Fitting a nanobody to a biotin/lipoyl-binding carrier protein

The site on this carrier protein from Micrococcaceae posed a mixed chemical problem. Exposed tryptophan, leucine, valine and isoleucine side chains lay among many carboxylates and a few lysines, so a binder had to cover greasy surface while accommodating the charges around it. The effects on binding described here were estimated from modeled structures and have not been tested experimentally.

Target sequence: MAETIAADMGANVWKILVAPGDKVEEDDVFMILEAMKMEIPVTAEDSGTVLSIDVAEGDVVAPGQALIQFESE

Starting nanobody: QVQLQESGGGLVQPGGSLRLSCAASGSILIILGSGWYRQTPGNQRELVATISLFGNIDYADSLKGRFTISRENAENTVYLQMNSLKPEDTAIYYCKYEAILVRRKLGDYWGQGTQVTVSS

This is the structural model for those sequences.
Amino acid sequence: MAETIAADMGANVWKILVAPGDKVEEDDVFMILEAMKMEIPVTAEDSGTVLSIDVAEGDVVAPGQALIQFESE
Amino acid sequence: QVQLQESGGGLVQPGGSLRLSCAASGSILIILGSGWYRQTPGNQRELVATISLFGNIDYADSLKGRFTISRENAENTVYLQMNSLKPEDTAIYYCKYEAILVRRKLGDYWGQGTQVTVSS
Repeated sequence: MAETIAADMGANVWKILVAPGDKVEEDDVFMILEAMKMEIPVTAEDSGTVLSIDVAEGDVVAPGQALIQFESE
Repeated sequence: QVQLQESGGGLVQPGGSLRLSCAASGSILIILGSGWYRQTPGNQRELVATISLFGNIDYADSLKGRFTISRENAENTVYLQMNSLKPEDTAIYYCKYEAILVRRKLGDYWGQGTQVTVSS
């Protein structure tokens, strides 16, 4: 099932830990966002494969902005 | 695997000071936060102090002003400076790390604990 992983709030993209094609398990961390000095891990809810990454480290994202395209198993 | 090395505990007189340290090693990719908790017999483990990835610091209200948390990122080490120690500070102190390992797994890691005893 293909799905879009989106930002819940405005934030900076601090570190991306995955690449297109990477396989992940439930609760693996895709990336870490930063908002007002708060670290926000973005995690996988299901096992699957990263299809694409819609952002780059250093980007500012808005609530609802696409981060990752993900194919859940 | 994560290994934590705690040190700095011991016996001290009221009004004295101790500095706890806890060094983390192993397959760590990112440390999201670290801190100190303490526990007395018959009670739940309670927060003492935490410091987060981006520098946010939190203290238990009753300890603010006497205890200072700090860290050295180059050595993955967190410190707790304890001043003006009182008998009620007697406890086992545990360091805790929240970290992402090289396989991208997020987890909590606890030290074995170090005894602090403040004798009257």

Residues are numbered sequentially along each chain, without an antibody numbering scheme. Every change was made in the binder, on the best design so far, called the current lead. The starting nanobody was the first lead.

1. The I100M change altered a CDR3 isoleucine that rested on the target's L17, V29 and I32. Next to the current lead, this variant was predicted to bind worse, and it was set aside. Methionine reached the same three residues, so the contacts did not explain the loss. Its flexible, unbranched chain may have cost more to hold in place.

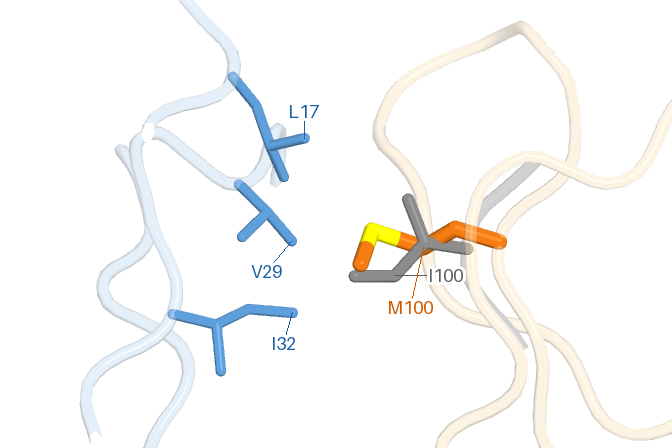
The I100M change beside target L17, V29 and I32, with the old side chain in gray, the new one in orange and target residues in blue. Throughout, dashed lines are the polar contacts of just the one model drawn; the discussion ignores those that don't recur across predictions.

2. In CDR2, N56V replaced an asparagine that hydrogen-bonded to the backbone of target K37. With N56V, the modeled binder held the target about as firmly, and the lead stayed as it was. Valine cannot make that hydrogen bond but lay against K37 instead, which suggested that the bond was dispensable.

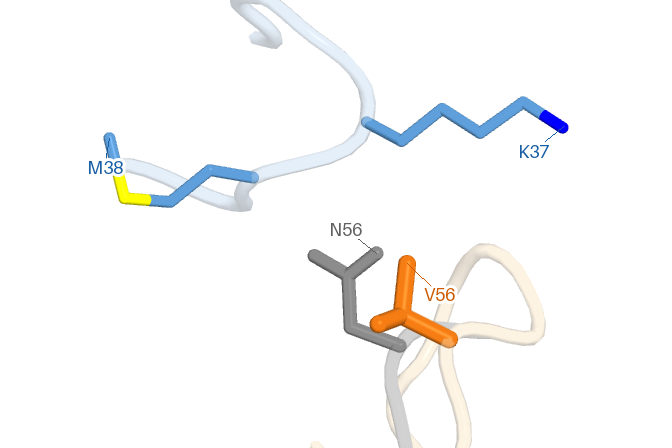
The N56V change with target K37 and M38.

3. This variant combined L32Q in CDR1 with F54I in CDR2. Binder L32 had contacted target E39, while F54 had nestled among target W14, E34, K37, M38 and E39. Bearing both substitutions, the binder was predicted to bind far less strongly, and the pair was dropped. The model could not place it reliably on the target. Losing the broad phenyl ring was a plausible cause, but the two effects could not be separated.

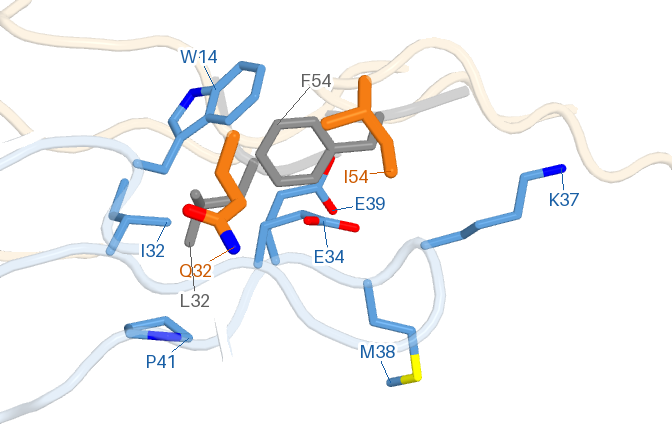
The F54I and L32Q changes with target W14, I32, E34, K37, M38, E39 and P41.

4. F54K put a lysine in place of the ring that lay against target W14 and the stretch from E34 to E39. Compared with the current lead, the variant was predicted to bind far worse and was discarded. No dependable binding arrangement emerged. Although target E34 and E39 offered opposite charges, a thin, charged chain probably could not replace a flat nonpolar face against tryptophan and methionine.

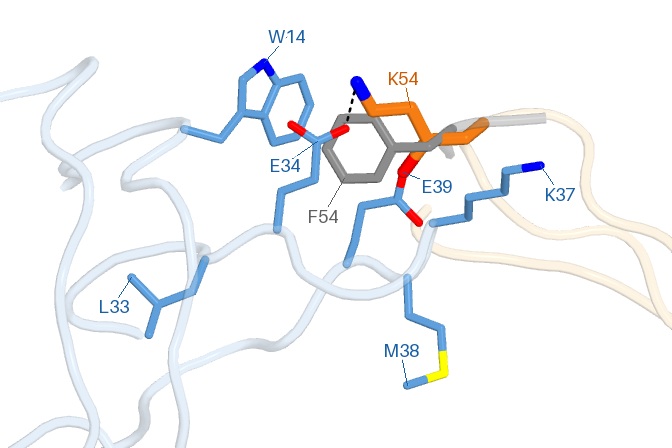
The F54K change with target W14, E34, K37, M38 and E39.

5. N56S shortened the CDR2 side chain that bonded to the backbone of target K37. With N56S, the binder held the target less firmly in the model, so asparagine stayed. Serine only grazed K37. Since valine had been tolerated without a hydrogen bond, serine's smaller size may have mattered more than the missing bond.

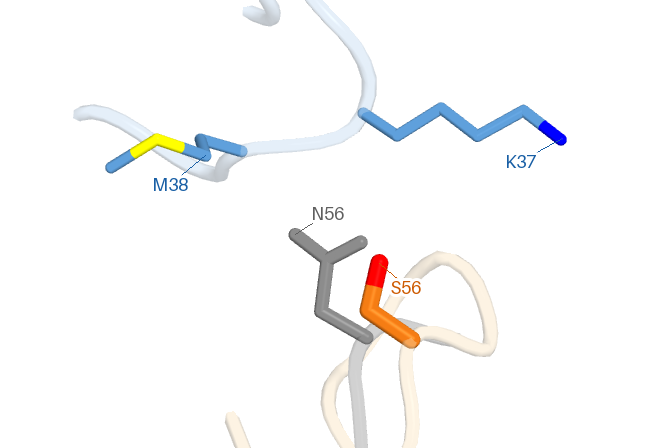
The N56S change with target K37 and M38.

6. L106E introduced an acid in CDR3, where leucine had only brushed target V29. Bearing this substitution, the binder was expected to bind with roughly unchanged strength, and the change was not kept. Glutamate made slight contact with target P41. Elsewhere, binder R104 gained contact with target D28, and binder I30 lost target I32. Leucine had probably contributed little, leaving little to lose.

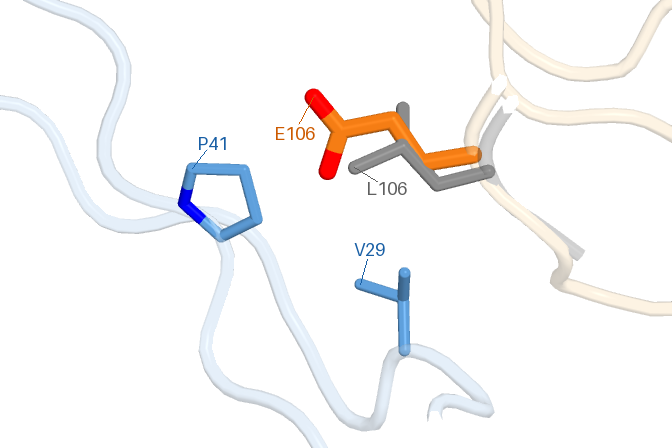
The L106E change with target V29 and P41.

7. F54D placed a short acid where the phenyl ring had met target W14, E34, K37, M38 and E39. Against the current lead, predicted binding was far worse, and the variant was rejected. The binder's position on the target became uncertain. Repulsion from the glutamates may have contributed, but lysine had also fared badly, so loss of the large nonpolar ring was the simpler explanation for both.

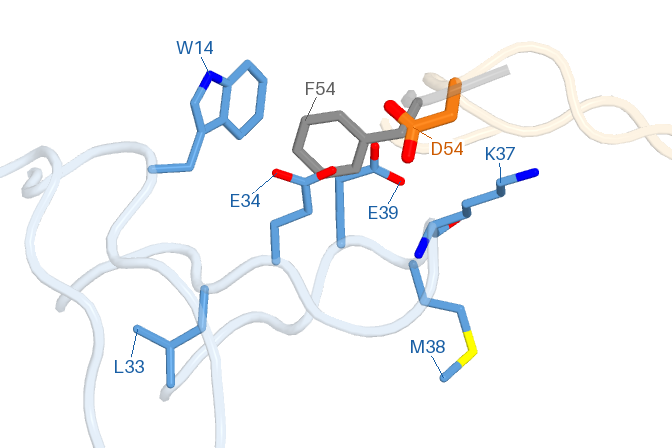
The F54D change with target W14, E34, K37, M38 and E39.

8. L106I moved the branch point of the CDR3 leucine that skimmed target V29. With L106I, the binder was predicted to hold the target far more firmly, and this variant became the current lead. Isoleucine sat against both V29 and P41 of the target, and binder R104 gained contact and a salt bridge with target D28. Binder E98 no longer lay near the like charge of target E39, although binder I30 lost target I32 and binder L32 lost E39. Branching next to the backbone probably suited this nonpolar patch and may have repositioned the loop.

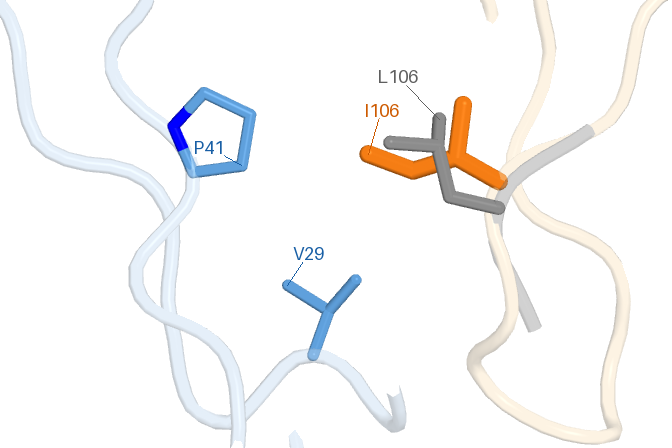
The L106I change with target V29 and P41.

9. I30V and S52A came together. In the current lead, I30 of CDR1 covered target W14, K15 and L17, and S52 of CDR2 had marginal contact with target E39. Bearing the pair, the binder was predicted to bind more strongly, and both changes joined L106I in the new lead. Valine and alanine kept those same contacts, while binder L32 regained target E39. Slightly smaller side chains may have let the loops settle closer, but neither change could be credited alone.

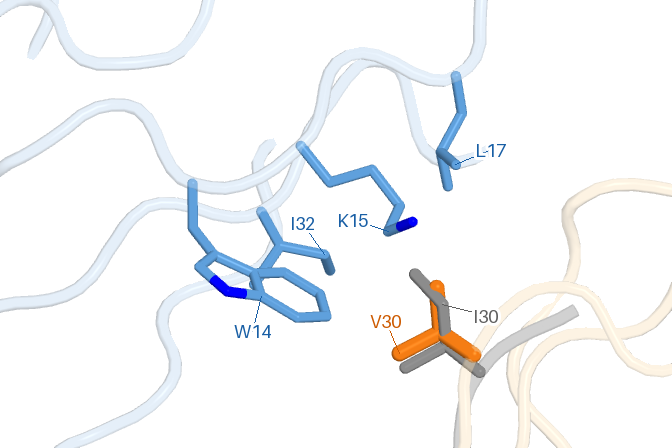
The I30V change with target W14, K15, L17 and I32.

10. N56V was paired with D108E. Binder N56 still bonded to the backbone of target K37, whereas D108 in CDR3 had no consistent partner on the target. Next to the current lead, the variant was predicted to bind about equally well, and neither change was adopted. Valine touched K37 only lightly and glutamate found no lasting contact, consistent with two mild changes at the margins of the interface.

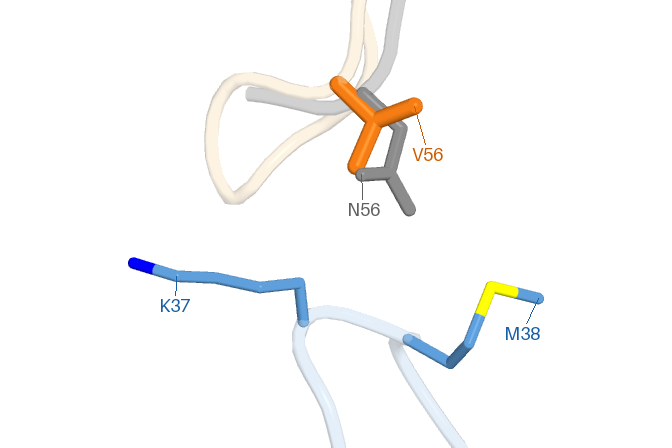
The N56V change with target K37 and M38.

11. I100V removed one carbon from the isoleucine spanning target L17, V29 and I32. With I100V, the modeled binder held the target about as firmly, and the lead was unchanged. Valine retained only V29. Methionine had kept all three contacts and done worse, so the branch next to the backbone, which valine shares with isoleucine, may have mattered more than reach.

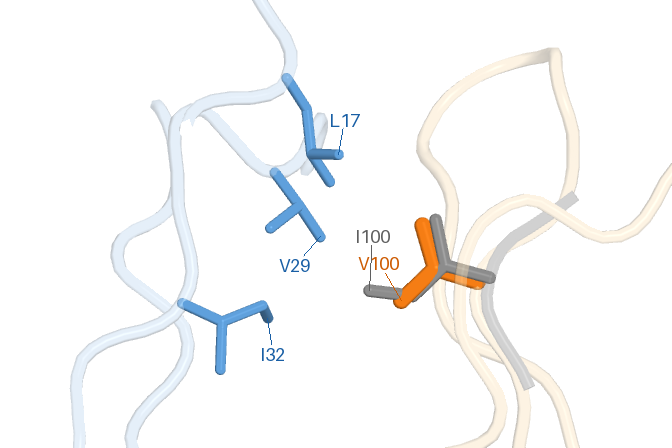
The I100V change with target L17, V29 and I32.

12. This variant joined F54I with K105M. Binder F54 lay among target W14, E34, K37, M38 and E39. In CDR3, K105 formed salt bridges with target E25 and D28 and a hydrogen bond to the backbone of E26. Bearing these substitutions, the binder was expected to bind far less strongly, and both were abandoned. The modeling gave no trustworthy placement. The ring and a well-paired positive charge had vanished together, so either or both could have been responsible.

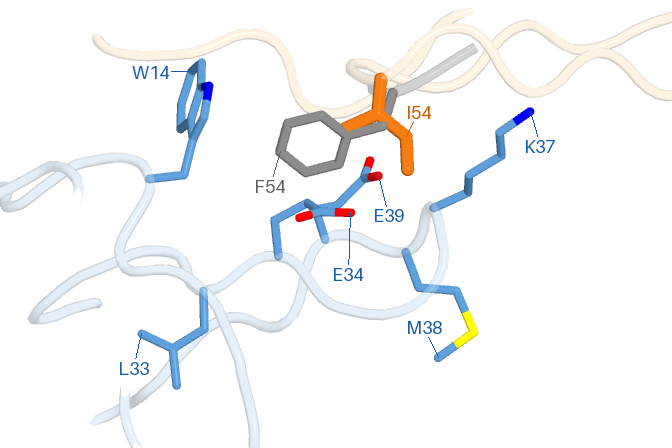
The F54I change with target W14, E34, K37, M38 and E39.

13. V102R added a positive charge at a CDR3 position with no stable target contact. Relative to the current lead, predicted binding was about the same, and valine was retained. Arginine found no partner either, while binder I100 lost target I32 and binder K105 lost its bond to the backbone of target E26. Extra positive charge apparently offered little without an acid to pair with.

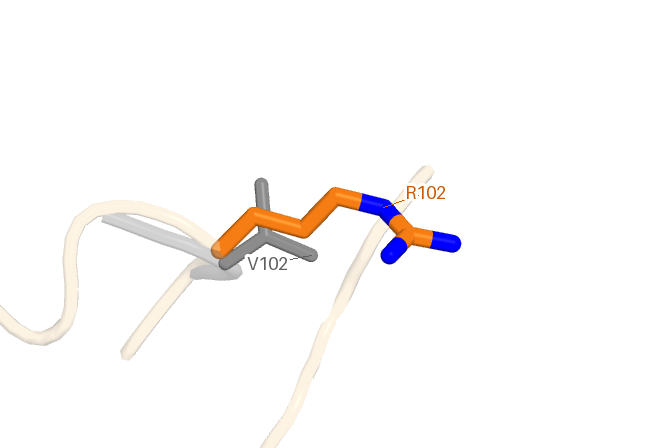
The V102R change, with no target residue close enough to be drawn.

14. N56V was next made alone on the current lead, again removing the hydrogen bond to the backbone of target K37. With this change, the binder was predicted to hold the target about as firmly, and the lead stood. Valine made only glancing contact with K37, much as serine had, so the contacts did not explain why valine was tolerated and serine was not.

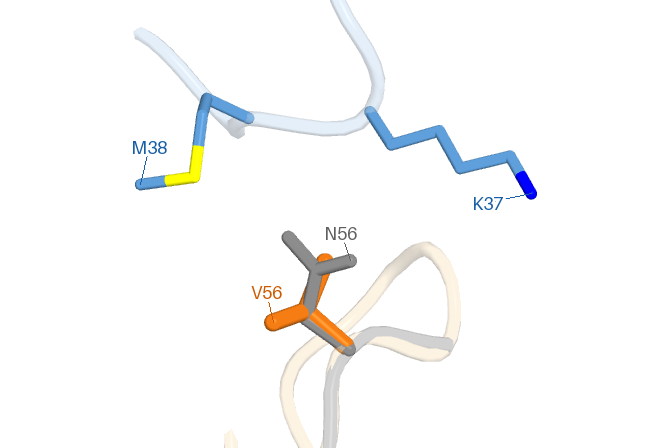
The N56V change with target K37 and M38.

15. I100L swapped in an isomer of the isoleucine that lay on target L17, V29 and I32. Bearing I100L, the binder bound less strongly in the prediction, and the change was dropped. Leucine kept V29 and I32 but lost L17, and binder V30 also traded target L17 for I32. Leucine and methionine both lack a branch at the beta carbon, which supported the inference that this position preferred that shape.

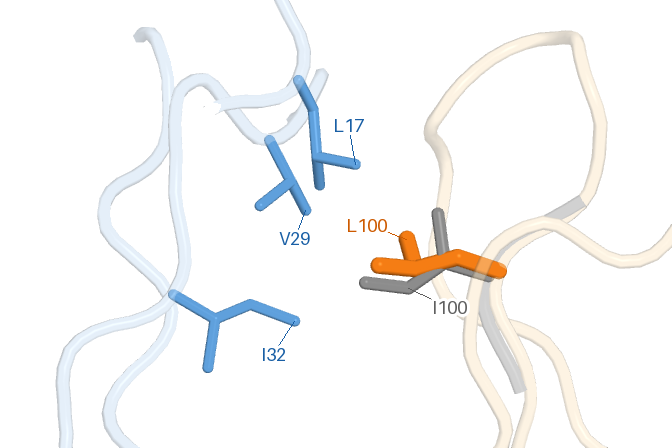
The I100L change with target L17, V29 and I32.

16. V30K put a lysine in CDR1, where valine covered target W14, K15 and L17. Next to the current lead, the variant was predicted to bind far worse, so valine stayed. Lysine contacted target W14 and I32, lost L17 and brought its charge close to target K15. Repulsion and poorer nonpolar coverage were the likely costs: even an acidic target can be locally positive.

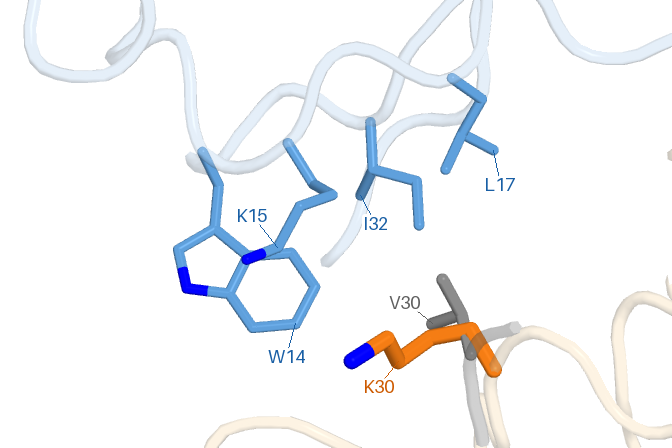
The V30K change with target W14, K15, L17 and I32.

17. S34Q lengthened a CDR1 serine that made no persistent contact with the target. With S34Q, the computed hold on the target was about as firm, and the change was not carried forward. Glutamine did not engage the target either, so the position probably lay outside the working interface.

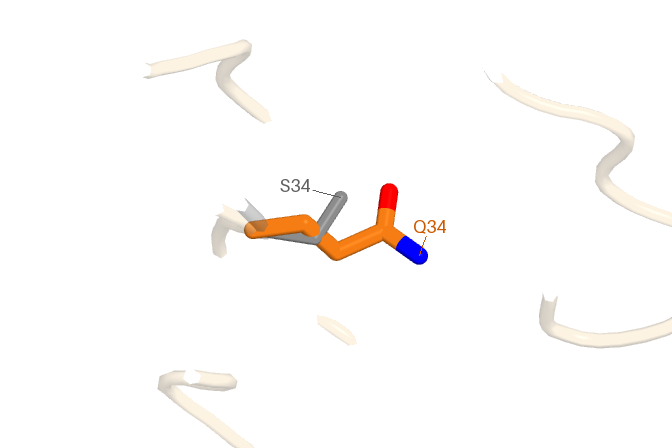
The S34Q change, with no target residue close enough to be drawn.

18. R103F and R104T replaced adjacent CDR3 arginines. Binder R103 had only brushed target D28. R104 had lain against target V18 and D28, formed a salt bridge with D22, and hydrogen-bonded to the backbones of K23 and V29. Bearing both substitutions, the binder was predicted to bind less strongly, and the lead was kept. Phenylalanine still only brushed D28. Threonine hydrogen-bonded to D28 and preserved the backbone pairing with V29, but lost V18, D22 and K23. Binder K105 gained nonpolar contact with target D28 but lost its E26 bond, and binder V30 and I100 each lost a contact. Removing the R104 network was a likely cause, though neither change was isolated.

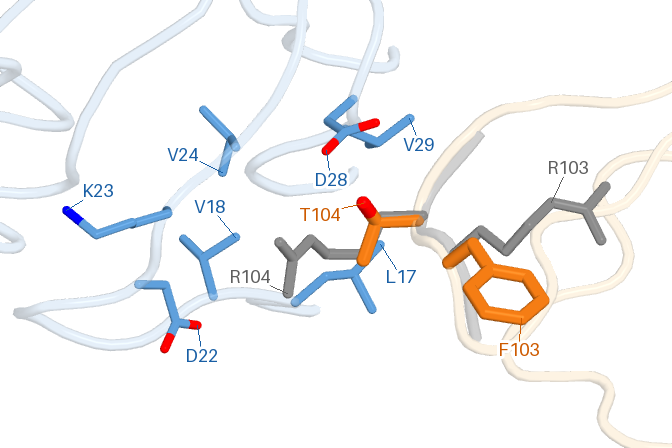
The R104T and R103F changes with target V18, D22, K23, D28 and V29.

The best design overall was variant 9, carrying I30V, S52A and L106I. It was predicted to bind far better than the starting nanobody, and its interface was modeled with confidence.

Final nanobody: QVQLQESGGGLVQPGGSLRLSCAASGSILVILGSGWYRQTPGNQRELVATIALFGNIDYADSLKGRFTISRENAENTVYLQMNSLKPEDTAIYYCKYEAILVRRKIGDYWGQGTQVTVSS

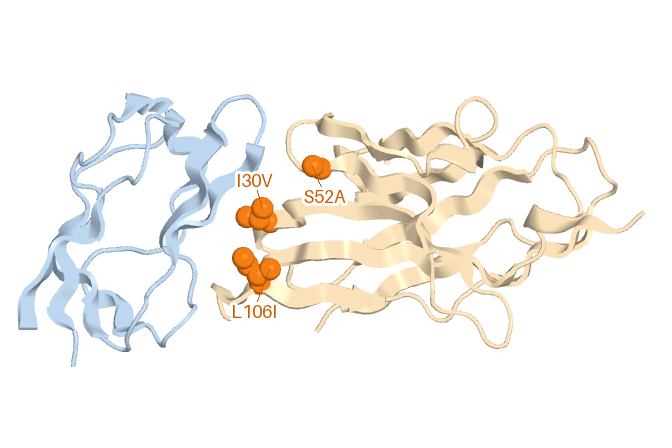
The final complex, with the target in pale blue, the binder in pale orange and side chains that differ from the start as orange spheres.

Taken together, the predictions favored nonpolar side chains of the right shape, flanked by well-placed positive charges. Binder position 54 wanted phenylalanine against target W14 and M38, with binder L53 and L32 alongside at target E39. Charges of either sign were strongly disfavored at 54, while isoleucine was tried only with other changes. Position 30 suited valine or isoleucine over target W14 and L17, and disfavored lysine beside target K15.

In CDR3, the predictions favored isoleucine at 106, against target V29 and P41, and isoleucine or valine at 100 rather than leucine or methionine. They supported keeping binder R104 and K105 facing the acidic stretch of target D22, E25 and D28, although neither was changed alone. Binder position 56 accepted asparagine or valine but disfavored serine, and the changes tried at 34, 102 and 108, away from the target, brought no predicted gain.